# Nanobody design against a Rieske domain-containing protein

The target is a Rieske domain-containing protein from unclassified Euryarchaeota.

Target sequence: MSTDVVLCKVADIPDGTIKHFEIMGYDLAAIHVGGTFYGLDAACTYKWANLADGTIDSERMVLICSDCKGSWDLKTGQPVDPPAQFPLTVYEVATVGDDVILTFTY

Starting nanobody, numbered sequentially along the chain: QVQLVESGGGLVQPGGSLRLSCAASGFTFSNYVMIWVRQAPGKGPEWIAYIFRGRPIIRDDSTKGRFTISRDNAKNTLYLQMTSLKPEDTALYYCARKLVHRLKPDYRGPGTQVTVSS

All structures and binding outcomes here are computed predictions, not measurements.

## CDR2 and CDR3 contacts

Round 1 combines Y50Q and R55L in the binder's CDR2. This variant is expected to bind more strongly than the starting design, and it becomes the current lead. Q50 keeps the tyrosine's hydrogen bond to the backbone of target Y46 but gives up its packing against target Y46 and W48. L55 touches target Q85 as well as F86, and a nonpolar leucine plausibly suits the F86 ring. This round alone cannot credit either mutation.

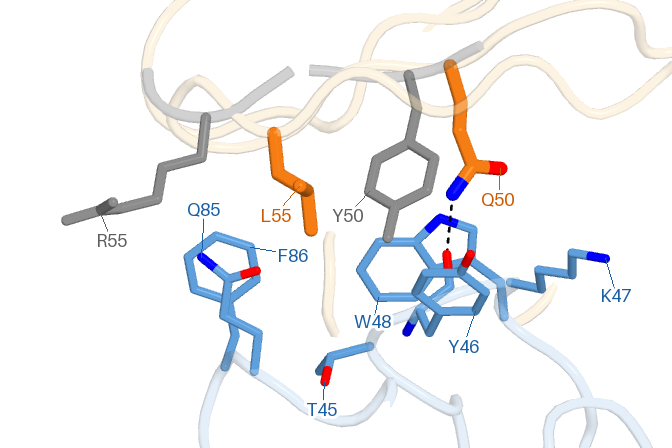
Y50Q and R55L near target Y46, W48, Q85 and F86, with old side chains gray, new ones orange and target residues blue. Here and below, any dashes link polar atoms that lie close in one sampled model; only those that persist from model to model count as bonds in the text.

Round 2 pairs R53M in CDR2 with H101S in CDR3. In this variant, predicted binding is far weaker than in the current lead. R53 normally rests against target F86, while H101 packs against target Y26 and hydrogen-bonds to D41 and, backbone to backbone, to D27. The double mutant has no reliable modelled position on the target, and the two effects cannot be separated.

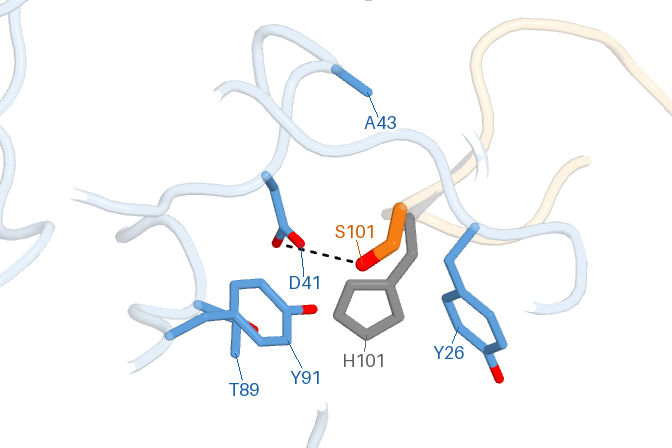
H101S beside target Y26, D41 and A43.

For round 3, consider F52Y in CDR2. Predicted affinity rises, and the mutation joins the current lead. Either ring lies against target W48 and F86, so the contacts do not explain why the added hydroxyl helps.

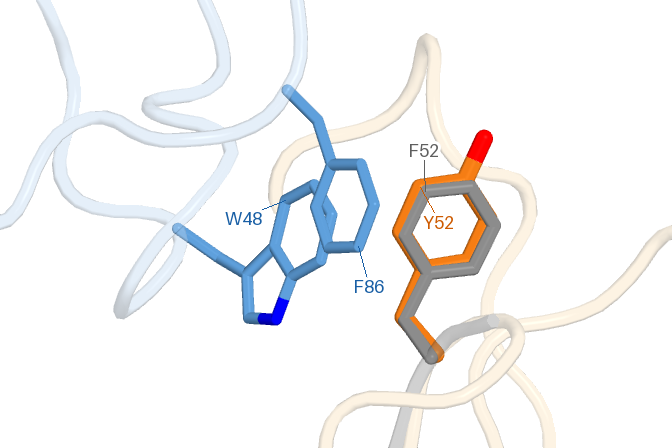
F52Y with target W48 and F86.

Scoring I57W, the CDR2 mutation of round 4, suggests much poorer predicted binding. I57 touches target Y46, and tryptophan reaches K47 too. However, binder R59 loses its hydrogen bond to the target K47 backbone, and binder R102 leaves target Y26. The bulky indole may gain its contact by displacing the binder.

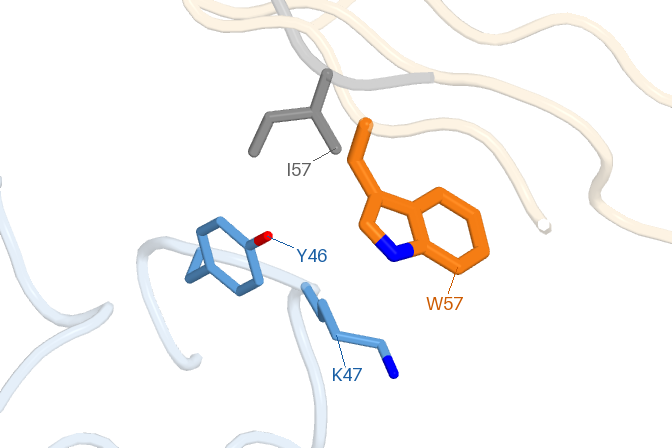
I57W next to target Y46 and K47.

In round 5, the CDR3 variant V100P shows poorer computed binding. Proline, like valine, lies against target W48, but binder L103 gains contact with target H20 while binder R102 loses target Y26. Proline restricts the backbone and removes its amide hydrogen, which may reshape the loop unfavorably.

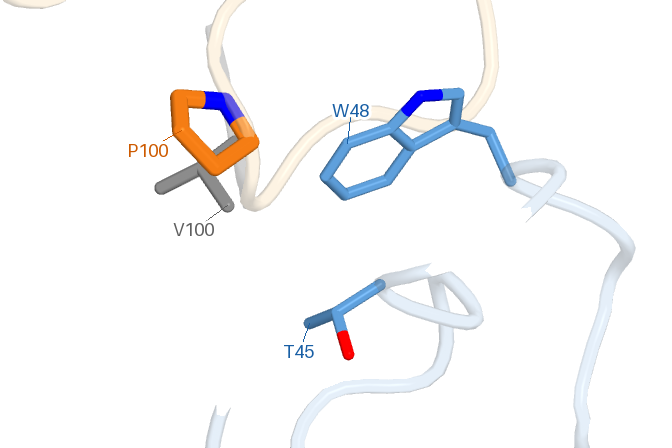
V100P near target T45 and W48.

In round 6, L103T in CDR3 renders the modelled binder far less sticky toward the target. L103 nestles against target D27, A43 and N50, with a backbone hydrogen bond to D27. Threonine yields no dependable complex, perhaps because it is too short and polar to replace that packing.

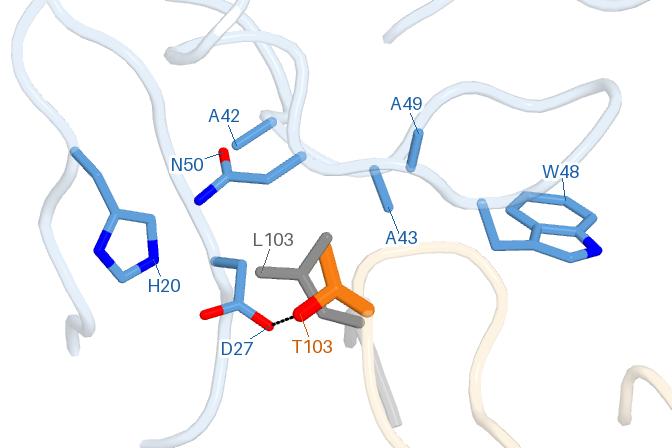
L103T among target D27, A43 and N50.

## Around target W48 and F86

Round 7 tries Q50Y, restoring the original CDR2 residue. The variant is expected to bind about as well as the current lead, which keeps Q50. Tyrosine trades the hydrogen bond to the target Y46 backbone for packing against W48. This even exchange suggests that R55L supplies the gain in round 1, although the binder now also carries Y52.

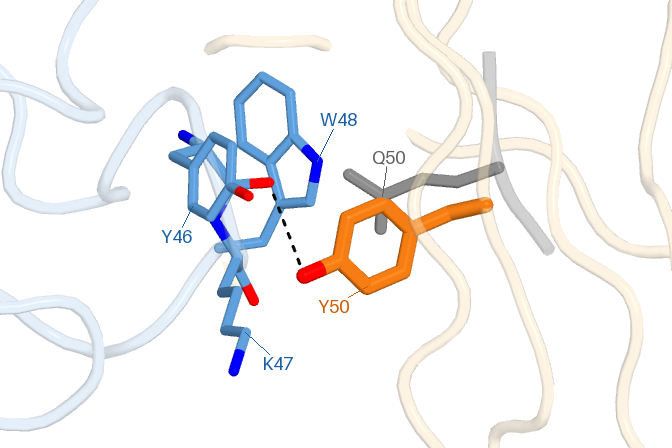
Q50Y beside target Y46, K47 and W48.

In the R53V variant of round 8, the predicted association is weaker than in the current lead. Arginine extends from CDR2 to lie against target F86, whereas valine only grazes it. Reach appears to matter more here than hydrophobicity alone, and a new contact between binder Q50 and target W48 does not compensate.

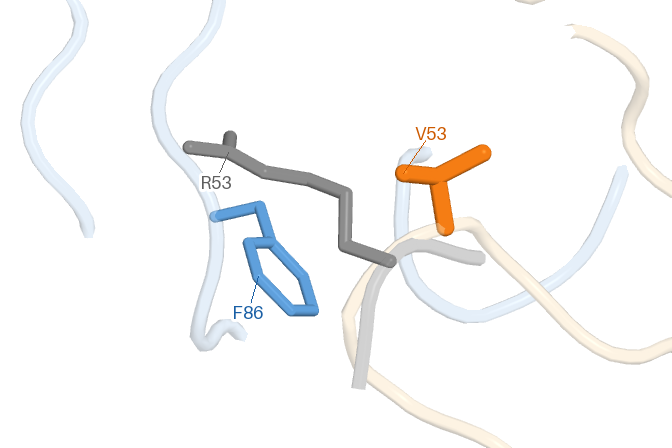
R53V with target F86.

For round 9, consider Y52A in CDR2. Relative to the current lead, predicted affinity falls sharply. Tyrosine spans target W48 and F86, while alanine makes no lasting contact. Binder R59 also loses its hydrogen bond to target K47, and binder R102 its packing against target Y26. Together with round 3, this suggests that an aromatic ring here helps seat the binder.

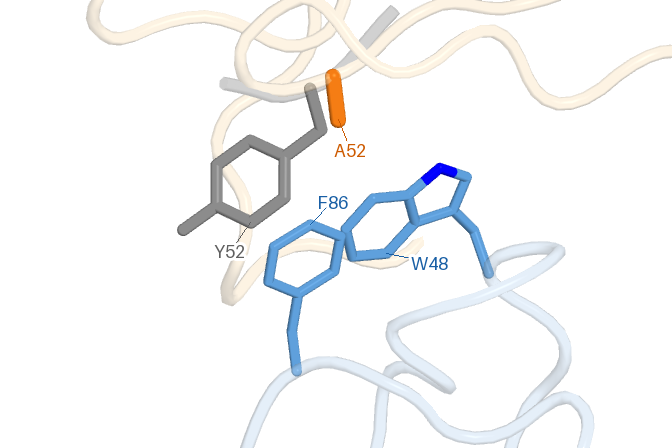
Y52A near target W48 and F86.

Scoring V33I, in CDR1, points to much poorer predicted binding in round 10. Either residue touches target W48, but the surroundings shift. Binder Q50 gains contact with W48, while binder Y52, R53 and R102 lose target W48, F86 and Y26, respectively. The extra methylene probably crowds a space that valine already fills.

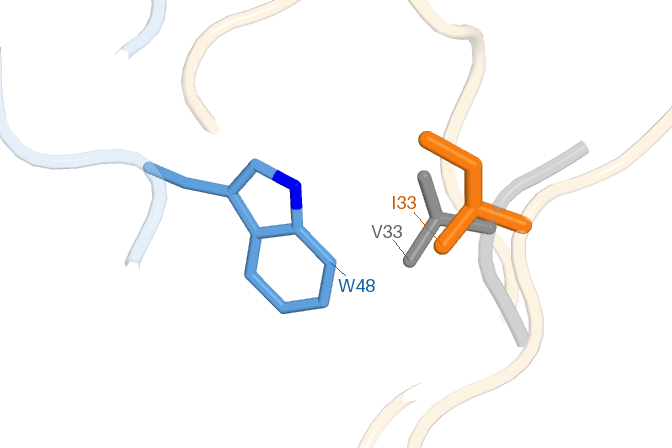
V33I next to target W48.

## The target's Y26 and D27 strand and the F86 loop

In round 11, the CDR3 variant H101W shows far poorer computed binding. Histidine's contacts with target Y26, D27 and D41 give way to a complex that cannot be placed with confidence. Tryptophan is also aromatic and can donate a hydrogen bond, so histidine's particular size and geometry seem to matter.

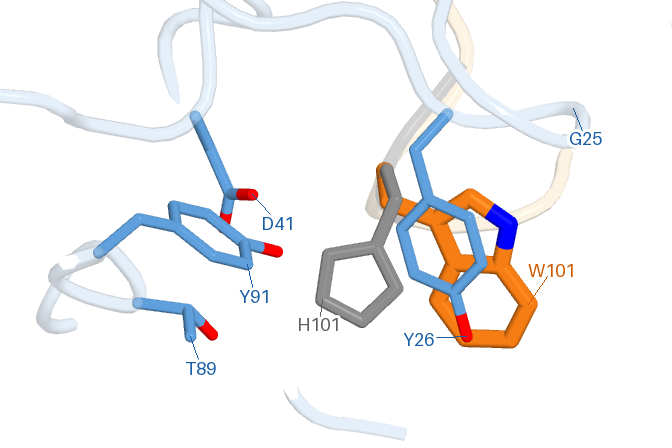
H101W among target G25, Y26 and D41.

In round 12, L55E in CDR2 makes the binder less adherent in the model. Glutamate still touches target F86, and binder Q50 picks up target W48. A charged group is probably a poorer partner than leucine for the F86 ring, a reading that also fits the earlier replacement of R55.

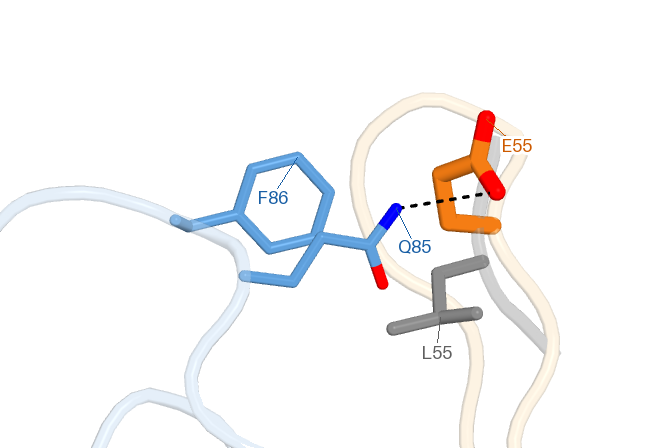
L55E beside target Q85 and F86.

Round 13 tests L103Y in CDR3, which is expected to bind far more weakly than the current lead. No credible bound arrangement emerges. The large phenol ring may not fit where leucine sits among target D27, A43 and N50.

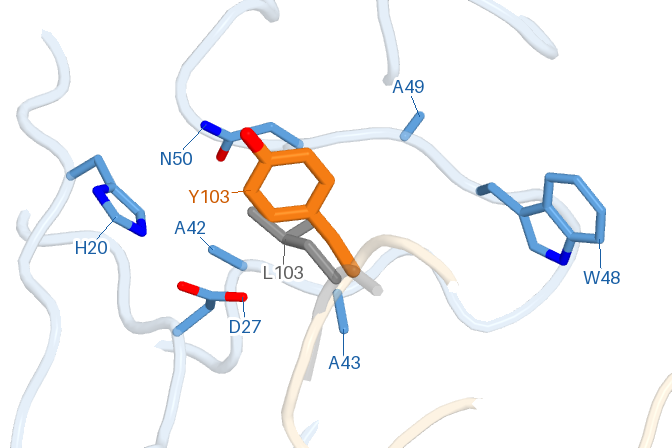
L103Y near target H20, D27, A43 and N50.

In round 14's L103H variant, the predicted hold on the target is far weaker than in the current lead. Its placement is too uncertain to show what replaces leucine's contacts. With threonine and tyrosine also disfavored, this site appears to prefer a nonpolar, aliphatic side chain.

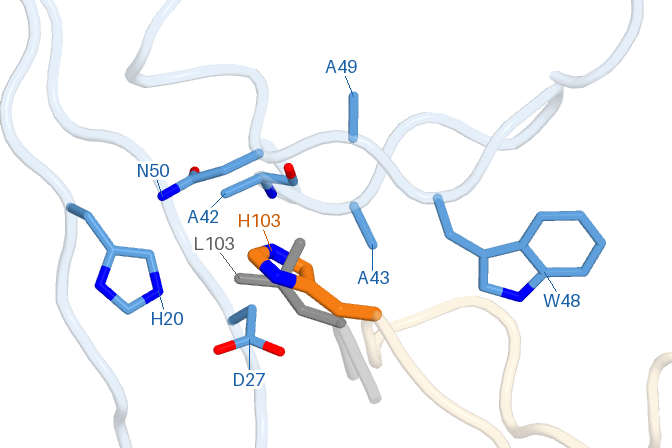
L103H with target H20, D27, A43 and N50.

For round 15, consider H101N in CDR3. Predicted affinity drops far below that of the current lead. Asparagine retains the packing against target Y26 and the backbone pairing with D27, but touches D41 without hydrogen-bonding to it. Binder R102 also loses its salt bridges to target E22 and D27. Histidine's ability to bond with D41 while fitting beside Y26 may be what its replacements lack.

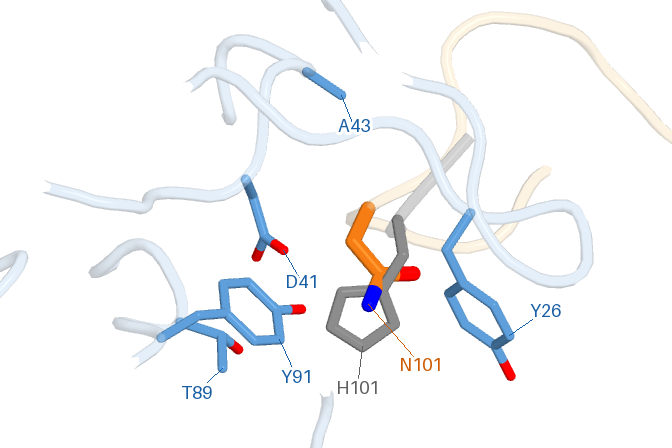
H101N beside target Y26, D41 and A43.

Scoring R102S in round 16 suggests better predicted binding, and this CDR3 mutation enters the current lead. Arginine forms salt bridges with target E22 and D27, packs against G25 and Y26, and hydrogen-bonds to the G25 backbone. Serine keeps only that hydrogen bond, so the contacts do not account for the gain. Possibly the cost of ordering and desolvating arginine outweighs its interactions. The R102 contacts lost in earlier rounds may therefore signal a shifted binder without causing the decline.

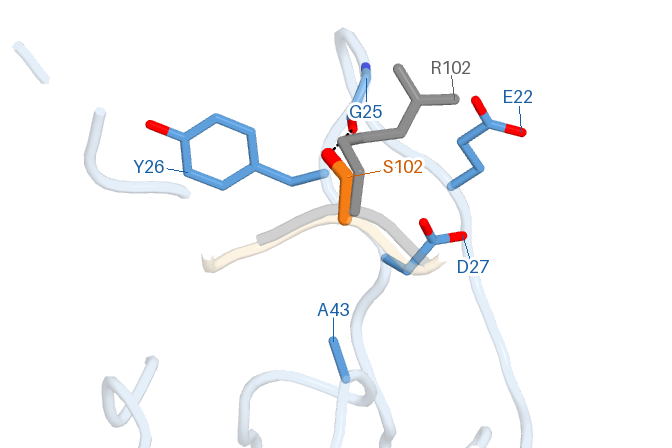
R102S near target E22, G25, Y26 and D27.

## CDR3 against target A43, W48 and N50

In round 17, the L103I variant shows poorer computed binding. Isoleucine preserves the backbone hydrogen bond to target D27 and the packing against D27, A43 and N50. Yet binder L55 loses contact with target Y46, and binder S102 loses its hydrogen bond to target G25. The penalty is milder than for the other replacements of L103, but branching nearer the backbone may nudge the binder out of place.

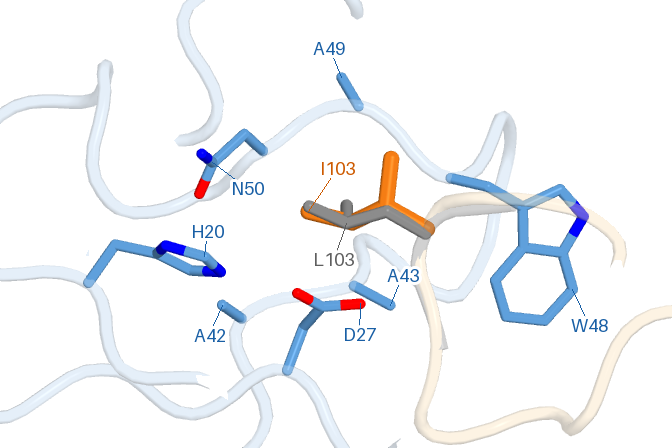
L103I among target D27, A43 and N50.

In round 18, K98M in CDR3 renders the modelled binder stickier toward the target, and it is kept. Methionine lies against target W48 as lysine does, and binder V100 gains a backbone hydrogen bond to W48. A flexible, uncharged chain may be easier to bury beside the indole, letting the loop settle.

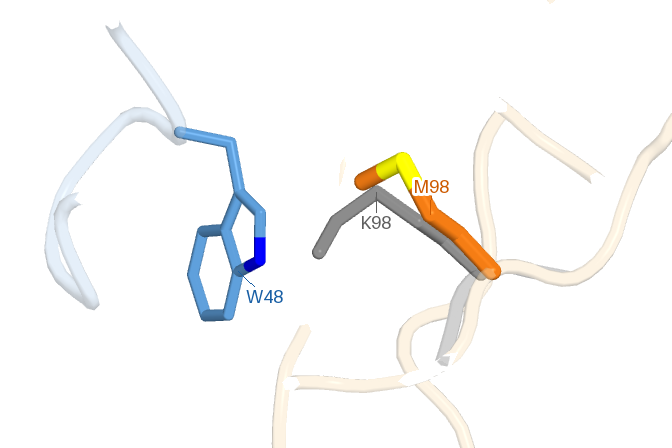
K98M next to target W48.

## The whole interface

The best design carries Y50Q, F52Y, R55L, K98M and R102S. It is predicted to bind far better than the starting nanobody, and its interface is modelled with confidence.

Final sequence: QVQLVESGGGLVQPGGSLRLSCAASGFTFSNYVMIWVRQAPGKGPEWIAQIYRGLPIIRDDSTKGRFTISRDNAKNTLYLQMTSLKPEDTALYYCARMLVHSLKPDYRGPGTQVTVSS

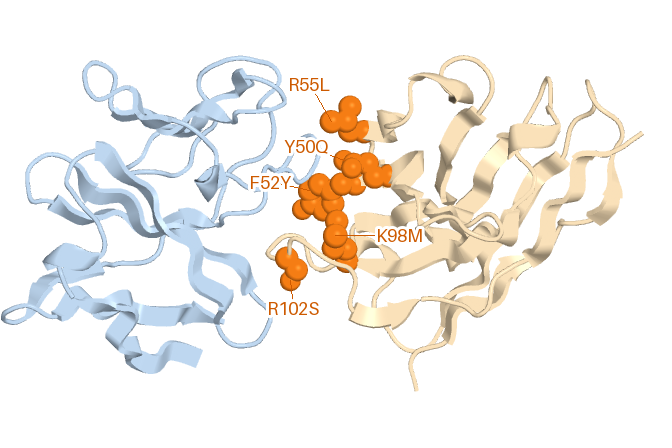
The final complex, with the target pale blue, the binder pale orange and side chains that differ from the start as orange spheres.

The predictions favor a snug, largely uncharged surface around target W48 and F86. Binder V33, Y52, M98, V100 and framework W47 surround W48, with a compact valine preferred at 33, an aromatic ring at 52 and methionine over lysine at 98. Target F86 is best served by binder Y52, the long R53 and the nonpolar L55. Near target Y46 and K47, binder I57 supplies packing and R59 a hydrogen bond to the backbone, while position 50 accepts glutamine or tyrosine.

Along the target's Y26 and D27 strand, the predictions favor keeping binder H101, which also hydrogen-bonds to target D41, and L103, whose aliphatic shape fits against target A43 and N50. Between them, a small polar serine is preferred to a salt-bridging arginine. They argue against added bulk at 33 or 57, removal of the ring at 52, a short side chain at 53, charge at 55, proline at 100, and every replacement tried for H101 and L103.